# Redesigning an antibody Fv against Immunity protein 7, round by round

The target was Immunity protein 7 from Micromonosporaceae, and the binder was an antibody Fv, a heavy variable domain paired with a light one. Structures and outcomes alike were computed: a structure-prediction model's view of the interface decided each outcome, and nothing was assayed. Whether any of these designs really binds is unknown.

Target sequence: MDREFLIGAAEPDGKPDLAELVRDLTEVLGFELAELPDQEMFHGGDDTGHAWLKPGWRDPDEPYPSHPYQLDIAYPSGPELPYLNGLFDRLHALGRYRLIMLINGDCVRSTHFPCDEW

Starting binder: VH: QVQLQQSGPGLVKPSQTLSLTCAISGDSVSSSSAYWNWIRQSPSRGLEWLGRIYYRRSWYNDYALSVKSRITINPDTSKNQFSLQLNSVTPEDTAVYYCARAGTGVPEPFYIWGQGTLVTVSS VL: DIQMTQSPSSLSASVGDRVTITCRASQTIYSFLAWYQQKPGKAPKLLIYAASLLQSGVPSRFSGSGSGTDFTLTISSLQPEDFATYYCQQDYGGYTFGQGTKVEIK

Co-folded model of the target and the binder:
């Protein structure tokens, strides 16, 4: 059920610019993300899928400080794992982000944080 | 496959404490990706969320306002279980009680349920 | 609390019928709505989440629609195994369930 990306800036000390992250996610996902008034959250979706972007868990231990945003994804319109891998690859190719892909809370892929340390 | 197995007595006298246990297989009660919930169902109130427990470096609970003064949910990491205690029960607490798992992501539907335990509160 | 009201409370239908069940929230819950099916003596089973997304393993004859305050569950062609009680549930603020809609054989 839980398909999540933890997202940080590729620079070691950097928090991603939220406006830029939302624009990049819009481009990669193919639908707009809109802020929910009563939540620290952006939500968007269409018939192909949905996404929710929010601040990640605040924890002093890595990988949370270097990955301050959490993206939750639902992709019901086709094979989910290939879709998630494609999304990971497209976001990584932008050169601005470090990424961790979590499936049901387990690290499956990561650009900077080794999954065997998860 | 995550599975939830409930246990506990089905008959409790008024003013006593209702106690139930939910055993988890295929996941850990201390998983940082799970909310562990108790939900009950009665003819008079339908499905009613009671509370949850979860672990994020420490244990946290959230309880429904309607039962907050009487409810306790505890983990047991050594047995991979979590429990429900509801104090000072009345016949209005007669219901089928369910444990359920939700993810900590968004959205948070209850996609795994225990088998249910009918608890009757009667003299 | 966000109150969830379902309509109708019960309905009778035949195999092959199109069945529509509605759910109304007392305030906007955007798309934070789930639908469950429950058969006698069993726990509820998740069908739909985020108002319109089909849970894995659920037949495609089930669909959900709506946003804001008004939501619909549709069964396009009722099958014998679909006679059950259906519940909506919001997860925007807390967790509250509708009172249920029983679908019975005509």
């Amino acid at each position: 059920m839980d398909r999540e990306f933890l997202i940080g800036a590729a620079e070691p000390d950097g928090k991603p610019d939220l406006a830029e992250l939302v624009r990049d996610l819009t481009e990669v996902l193919g639908f707009e993300l809109a802020e929910l008034p009563d939540q620290e959250m952006f939500h968007g979706g269409d018939d192909t899928g949905h996404a929710w972007l929010k601040p990640g868990w605040r924890d002093p231990d890595e990988p949370y400080p270097s990955h301050p945003y959490q993206l939750d994804i639902a992709y019901p319109s086709g094979p989910e794992l290939p879709y998630l891998n494609g999304l990971f690859d497209r976001l990584h190719a932008l050169g601005r982000y470090r990424l961790i892909m979590l499936i049901n809370g387990d690290c499956v892929r990561s650009t900077h944080f080794p999954c065997d340390e998860w | 496959q995550v599975q939830l197995q409930q246990s506990g007595p089905g008959l409790v006298k008024p003013s006593q404490t209702l106690s139930l246990t939910c055993a988890i297989s295929g996941d850990s009660v201390s998983s940082s990706s799970a909310y562990w919930n108790w939900i009950r169902q009665s003819p008079s109130r339908g499905l009613e969320w009671l509370g949850r427990i979860y672990y994020r470096r420490s244990w946290y609970n959230d309880y429904a306002l309607s039962v907050k003064s009487r409810i306790t949910i505890n983990p047991d990491t050594s047995k991979n279980q979590f429990s429900l205690q509801l104090n000072s029960v009345t016949p209005e607490d007669t219901a089928v009680y369910y444990c359920a798992r939700a993810g900590t992501g968004v959205p948070e539907p209850f996609y795994i349920w225990g088998q249910g335990t009918l608890v009757t509160v009667s003299s | 609390d966000i109150q969830m009201t379902q309509s109708p409370s019960s309905l009778s239908a035949s195999v092959g019928d199109r069945v529509t069940i509605t759910c109304r929230a007392s305030q906007t819950i955007y798309s934070f709505l789930a639908w469950y099916q429950q058969k006698p003596g069993k726990a509820p089973k998740l069908l739909i989440y985020a108002a319109s997304l089909l849970q894995s393993g659920v037949p495609s004859r089930f669909s959900g629609s709506g946003s804001g305050t008004d939501f619909t569950l549709t069964i396009s062609s009722l099958q014998p195994e679909d006679f059950a009680t259906y519940y909506c549930q919001q997860d925007y603020g807390g967790y509250t369930f509708g009172q249920g809609t029983k679908v019975e054989i005509k």

Residues are numbered sequentially along each chain, not by an antibody scheme. The prefixes H: and L: mark the binder's heavy and light chains; residues without a prefix belong to the target.

In the starting model, the heavy chain covered an acidic and aromatic patch. H:Arg57 formed salt bridges with Asp59 and Asp61, while H:Arg56 lay against Trp57. In the third heavy-chain loop, H:Val106 packed on Met41, Trp52 and Lys54, and H:Pro107 also touched Trp52. The light chain covered a neighboring, greasier area: L:Tyr30 and L:Phe32 met Leu36, L:Leu53 sat on His50 and Pro76, L:Ala50 touched Trp52, and L:Tyr92 rested on Gln39.

In each round, one or more substitutions were made on the best design so far, and the result was compared with that design.

## Round 1. H:Ser33Phe

Round 1 tested H:Ser33Phe, in the first heavy-chain loop, and the verdict was a predicted gain. The small serine had only grazed Asp2, Asn104 and Gly105. Phenylalanine packed on Leu102, Gly105 and Trp118. A likely reason is that a large aromatic ring suits this partly hydrophobic surface better than a short polar group. The substitution was kept.

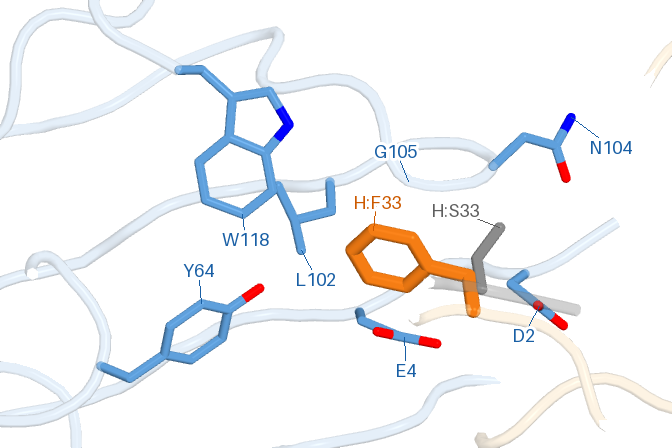
The new H:Phe33 (orange) replaces serine (gray) near target residues Leu102, Gly105 and Trp118 (blue). Each close-up shows one of several predicted models, with close polar atoms joined by dashes; the discussion ignores those that don't recur across predictions.

## Round 2. H:Arg56His, H:Gly105Ser and H:Val106Thr

The status of H:Arg56His, H:Gly105Ser and H:Val106Thr, made together, was predicted affinity improved over the best design so far. H:His56 kept the contact with Trp57, reached Tyr64 and hydrogen-bonded to Asp59. H:Ser105 gained a hydrogen bond to Asp2 and packed on Glu4 and Asp72, where glycine had made only faint contact. H:Thr106 still packed on Met41 and Trp52, and it added hydrogen bonds to Lys54 and, through its backbone, to Asp72. Small polar side chains probably suit this charged stretch, though the three effects cannot be separated. All three were carried forward.

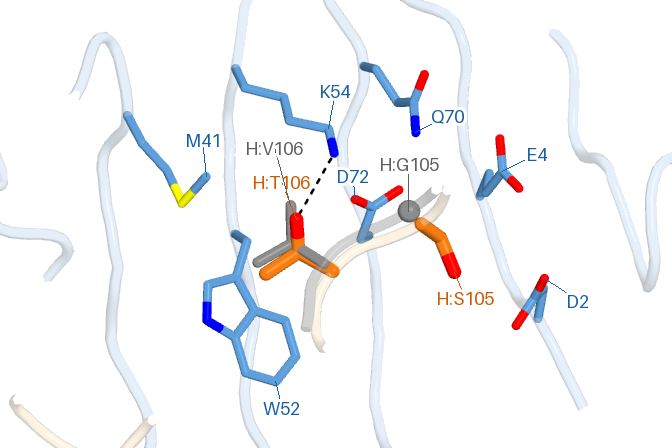
H:Thr106 and H:Ser105 are shown beside target residues Asp2, Glu4, Met41, Trp52, Lys54 and Asp72.

## Round 3. H:Tyr35Trp, H:Gly103His and L:Tyr92Trp

In this model, H:Tyr35Trp, H:Gly103His and L:Tyr92Trp together appeared to leave the binder no better or worse at binding the target. H:Trp35 now packed on Trp57, which tyrosine had scarcely met, and H:His103 gained a hydrogen bond to Asp2. L:Trp92 added Leu36 but lost the backbone hydrogen bond to Gln39. Elsewhere, H:Ser105 stopped packing on Asp2, and L:Phe32 came away from Trp52. Gains and losses may simply have offset each other. The best design so far stayed as it was.

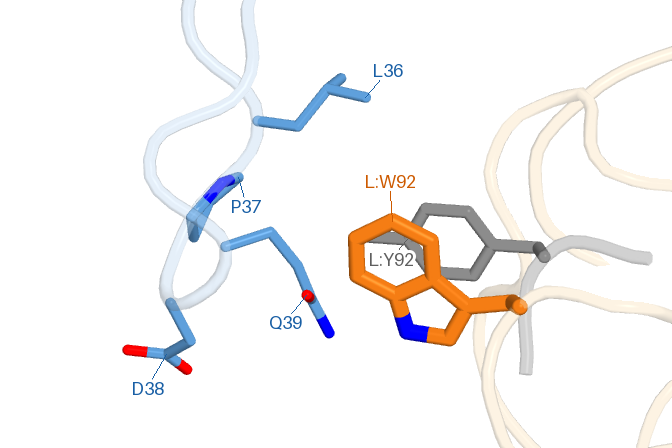
L:Trp92 replaces tyrosine beside target residues Leu36 and Gln39.

## Round 4. H:Phe33Tyr, H:Ser105Trp and L:Phe32Met

As for H:Phe33Tyr, H:Ser105Trp and L:Phe32Met, the binder ended up with much weaker predicted binding. H:Tyr33 kept Gly105 and Trp118 and even gained a hydrogen bond to Tyr64. H:Trp105 still packed on Asp2, Glu4 and Asp72 but lost serine's hydrogen bond to Asp2. L:Met32 held on to Met41 alone, giving up Leu36 and Trp52. Bulky, mostly nonpolar tryptophan may be a poor match for three acidic neighbors, but this trio does not show which change did the damage. None was kept.

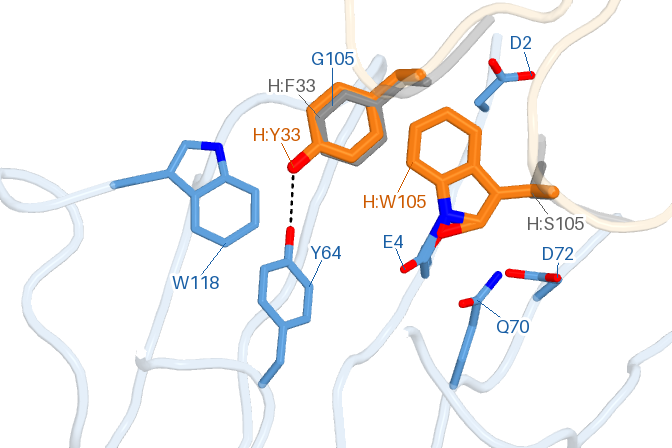
H:Trp105 and H:Tyr33 are shown near target residues Asp2, Glu4, Asp72, Gly105 and Trp118.

## Round 5. H:Gly103Arg

What H:Gly103Arg did to predicted binding was leave it about as it was. Glycine had only brushed Asp2, whereas arginine packed on it and formed a salt bridge, as opposite charges can. H:His56 also gained a hydrogen bond to Trp57, but H:Ser105 no longer packed on Asp2. The new arginine perhaps took over a contact the loop already had, rather than adding a fresh one. Glycine remained in the best design so far.

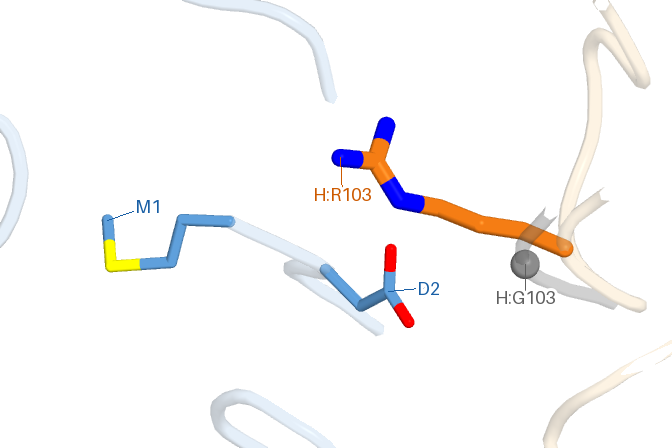
H:Arg103 replaces glycine beside the target's Asp2.

## Round 6. H:Phe33Tyr

Carrying H:Phe33Tyr alone, the binder was predicted to attach to the target less firmly. Phenylalanine had packed on Gly105 and Trp118; tyrosine packed on Asn104 and Gly105, losing the tryptophan. The two side chains differ by one hydroxyl group, so its added polarity probably sits badly here. Because nothing else changed, this loss does belong to position 33, and phenylalanine stayed.

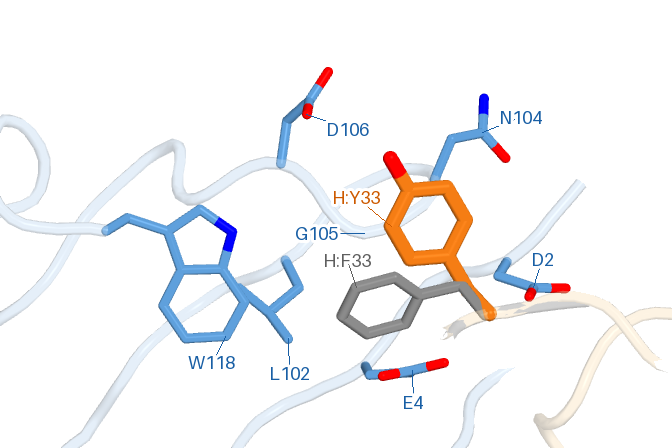
H:Tyr33 replaces phenylalanine near target residues Asn104, Gly105 and Trp118.

## Round 7. H:Phe33Ile and H:Ser105Arg

Round 7 tested H:Phe33Ile with H:Ser105Arg, and the verdict was a large predicted loss. H:Ile33, greasy but not aromatic, packed on Asn104 and Gly105 and lost Trp118. H:Arg105 still packed on Asp2, Glu4 and Asp72, but serine's hydrogen bond to Asp2 was gone and no salt bridge appeared in its place. Losing the aromatic ring may have contributed, though the pair cannot be untangled. Both were dropped.

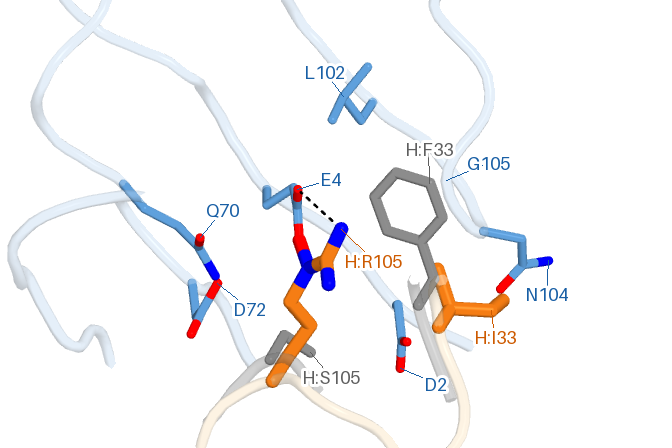
H:Arg105 and H:Ile33 are shown near target residues Asp2, Glu4, Asp72, Asn104 and Gly105.

## Round 8. H:Phe33Ser, H:Thr106Val and L:Leu53Ile

The status of H:Phe33Ser, H:Thr106Val and L:Leu53Ile, made together, was predicted affinity far below that of the best design so far. The first two restored starting residues. H:Ser33 hydrogen-bonded to the backbone of Asn104 but lost Gly105 and Trp118. H:Val106 kept its backbone hydrogen bond to Asp72 but, lacking a hydroxyl, lost the one to Lys54. L:Ile53 kept His50 and lost Pro76, and the hydrogen bond from H:His56 to Asp59 also disappeared. Lost aromatic surface and lost polar contacts are both plausible causes. The best design so far was unchanged.

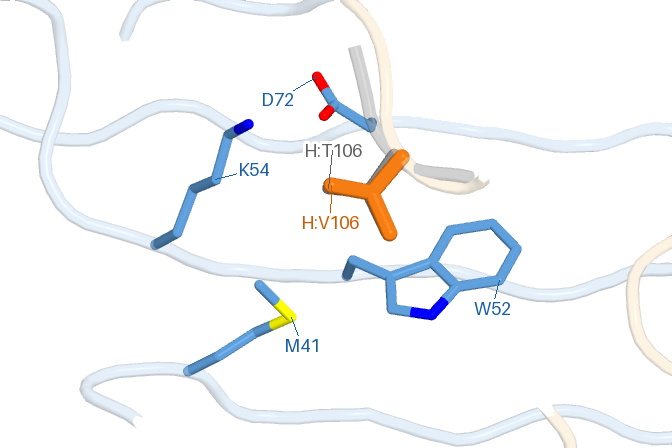
H:Val106 replaces threonine among target residues Met41, Trp52, Lys54 and Asp72.

## Round 9. H:Tyr54Ile and L:Ser31Ile

In this model, H:Tyr54Ile and L:Ser31Ile together appeared to leave the binder better at binding the target. H:Ile54 packed on Trp57 just as tyrosine had. The clearer change was on the light chain, where serine had barely met His43 and isoleucine packed on His43, His50 and Trp52. A larger nonpolar side chain probably fills this spot better. H:Thr104 also gained hydrogen bonds, from its backbone to Asp2 and from its side chain to Glu4. Both substitutions were carried forward, with the credit shared.

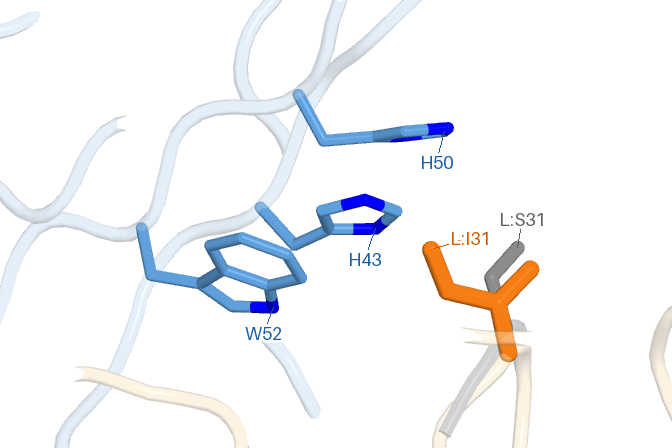
L:Ile31 replaces serine beside target residues His43, His50 and Trp52.

## Round 10. H:Tyr35Arg

As for H:Tyr35Arg, the binder ended up with weaker predicted binding. Tyrosine had no steady contact with the target, and arginine only grazed Trp57. The backbone hydrogen bond from H:Thr104 to Lys54 was lost as well. A charged side chain may disturb this position from within the binder, but the contacts alone explain little. Tyrosine stayed.

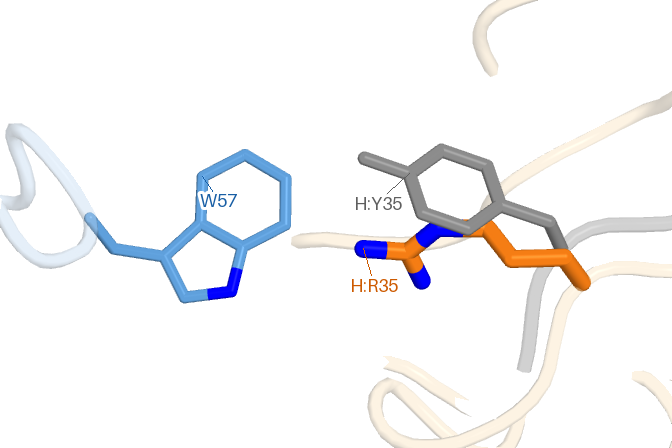
H:Arg35 replaces tyrosine, with the target's Trp57 nearby.

## Round 11. H:Gly103Ala and H:Ser105Pro

What H:Gly103Ala and H:Ser105Pro did together was weaken predicted binding severely. Before, H:Gly103 had lightly touched Asp2, and H:Ser105 had packed on Asp2, Glu4 and Asp72. Afterward, the model could not place either new residue reliably. Proline restricts a backbone, which may have upset the loop, but there are no dependable contacts to confirm it. Neither was kept.

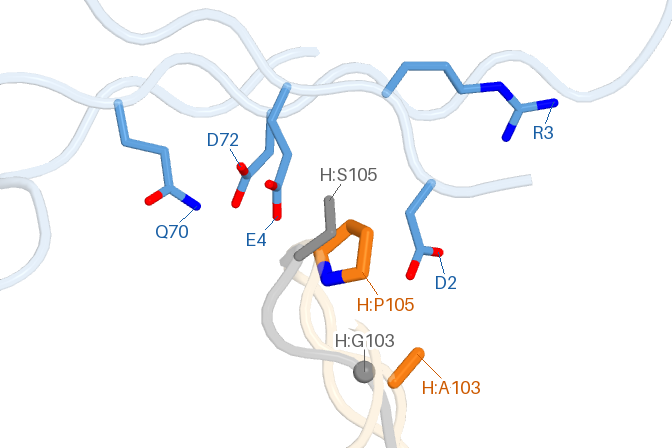
H:Pro105 and H:Ala103 are shown near target residues Asp2, Glu4 and Asp72.

## Round 12. H:Ile54Leu and L:Ile31Val

Carrying H:Ile54Leu and L:Ile31Val, the binder was predicted to attach with about equal firmness. H:Leu54 packed on Trp57 as isoleucine had. The slightly smaller L:Val31 kept His43 and His50 but lost Trp52, and H:Thr104 lost its hydrogen bond to Glu4. These are close nonpolar swaps, which probably explains the small effect. The isoleucines remained in the best design so far.

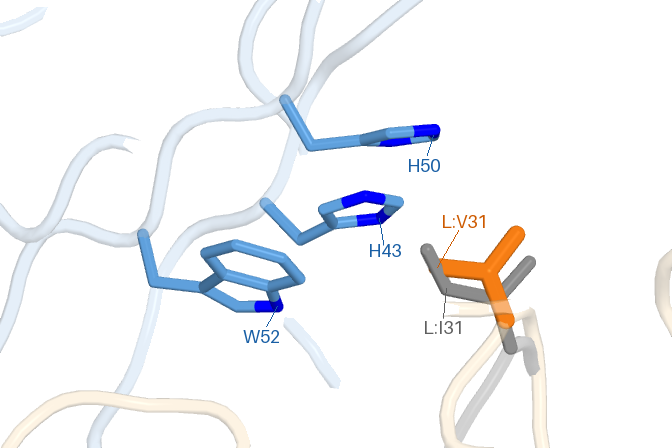
L:Val31 replaces isoleucine beside target residues His43, His50 and Trp52.

## Round 13. H:Tyr35Val and L:Ala50Ser

Round 13 tested H:Tyr35Val with L:Ala50Ser, and the verdict was a large predicted loss. Neither tyrosine nor valine at H:35 had a steady target contact, and at L:50 both alanine and serine barely met Trp52. The only other loss was the backbone hydrogen bond from L:Tyr92 to Gln39. These contacts do not account for so large a drop. Both substitutions were dropped.

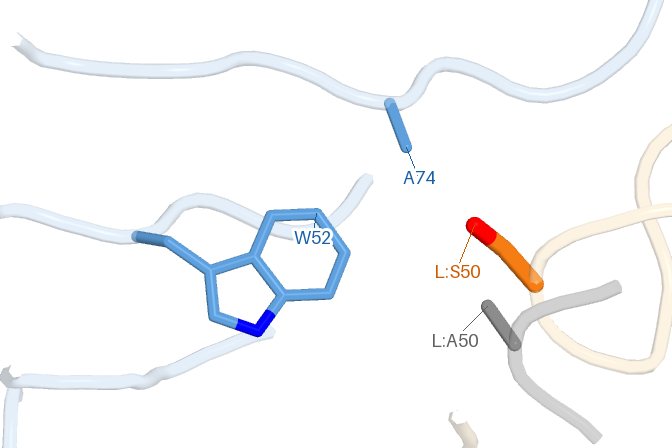
L:Ser50 replaces alanine near target residues Trp52 and Ala74.

## Round 14. H:Tyr60Arg, H:Gly103Leu and L:Tyr92Arg

The status of H:Tyr60Arg, H:Gly103Leu and L:Tyr92Arg, made together, was predicted affinity far below that of the best design so far. H:Arg60 still packed on Trp57, and H:Leu103 gained packing on Asp2. L:Tyr92, however, had packed on Leu36 and Gln39 and hydrogen-bonded to the backbone of Pro37; arginine barely touched Gln39. Hydrogen bonds from H:His56 to Asp59 and from the H:Thr104 backbone to Asp2 vanished too. Loss of the aromatic ring at L:92 is a plausible contributor, but not an isolated one. Nothing was carried forward.

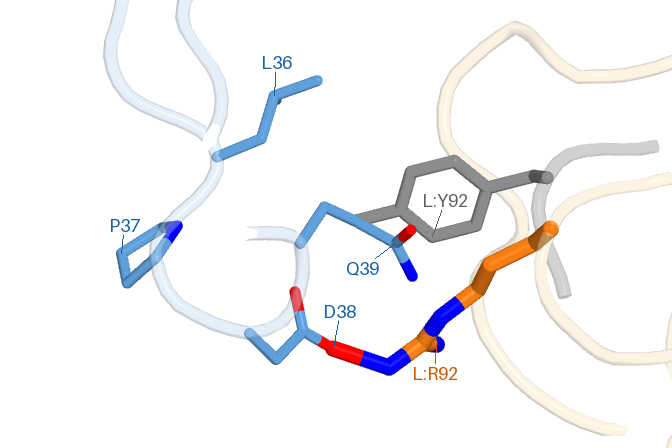
L:Arg92 replaces tyrosine near target residues Leu36, Pro37 and Gln39.

## Round 15. H:His56Arg, H:Ser105Gly and L:Ile31Tyr

In this model, H:His56Arg, H:Ser105Gly and L:Ile31Tyr together appeared to leave the binder worse at binding the target. H:Arg56 kept Trp57 but lost Tyr64 and the hydrogen bond to Asp59. H:Gly105, with no side chain to offer, only skimmed its acidic neighbors. L:Tyr31 kept His43 and His50 but not Trp52. Lost contacts at all three positions fit the result, without showing how much each mattered. The best design so far stood.

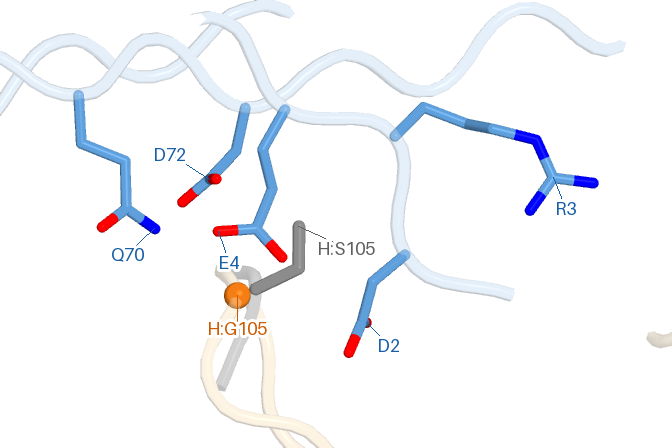
H:Gly105 replaces serine near target residues Asp2, Glu4 and Asp72.

## The final design

The overall best was the design from Round 9, predicted to bind far better than the start. It combined H:Ser33Phe, H:Tyr54Ile, H:Arg56His, H:Gly105Ser, H:Val106Thr and L:Ser31Ile.

Final binder: VH: QVQLQQSGPGLVKPSQTLSLTCAISGDSVSSSFAYWNWIRQSPSRGLEWLGRIIYHRSWYNDYALSVKSRITINPDTSKNQFSLQLNSVTPEDTAVYYCARAGTSTPEPFYIWGQGTLVTVSS VL: DIQMTQSPSSLSASVGDRVTITCRASQTIYIFLAWYQQKPGKAPKLLIYAASLLQSGVPSRFSGSGSGTDFTLTISSLQPEDFATYYCQQDYGGYTFGQGTKVEIK

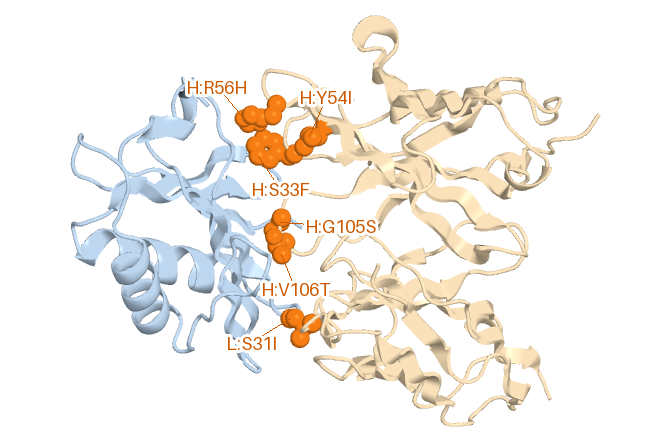
The whole final complex shows the target in pale blue and the binder in pale orange, with side chains that differ from the start as orange spheres.

## What this target wants from a binder

The predictions favor a nonpolar aromatic side chain at H:33, facing Gly105 and Trp118. Phenylalanine did best there; tyrosine was worse on its own, and isoleucine and serine appeared only in losing combinations.

Near Asp2, Glu4 and Asp72, they favor a small polar residue at H:105. Tryptophan, arginine, proline and glycine all sat in designs that lost, though never alone. Next to it, threonine at H:106 can pack on Met41 and Trp52 while hydrogen-bonding to Lys54. Extra reach toward Asp2 from H:103 brought no predicted benefit, even with a salt bridge.

Around Trp57, H:54 accepted isoleucine or leucine, and histidine at H:56 added Tyr64 and Asp59. H:Arg57, never varied, kept its salt bridges with Asp59 and Asp61 and seems worth preserving.

On the light chain, a branched nonpolar residue at L:31 suits His43 and His50, with isoleucine also reaching Trp52. An aromatic residue at L:92 looks preferable to arginine beside Leu36 and Gln39, although that comparison came from grouped substitutions.

Finally, the predictions advise caution where contacts are few. Arginine at H:35 was unfavorable by itself despite almost no contact with the target, so a residue's value cannot always be read from what it touches.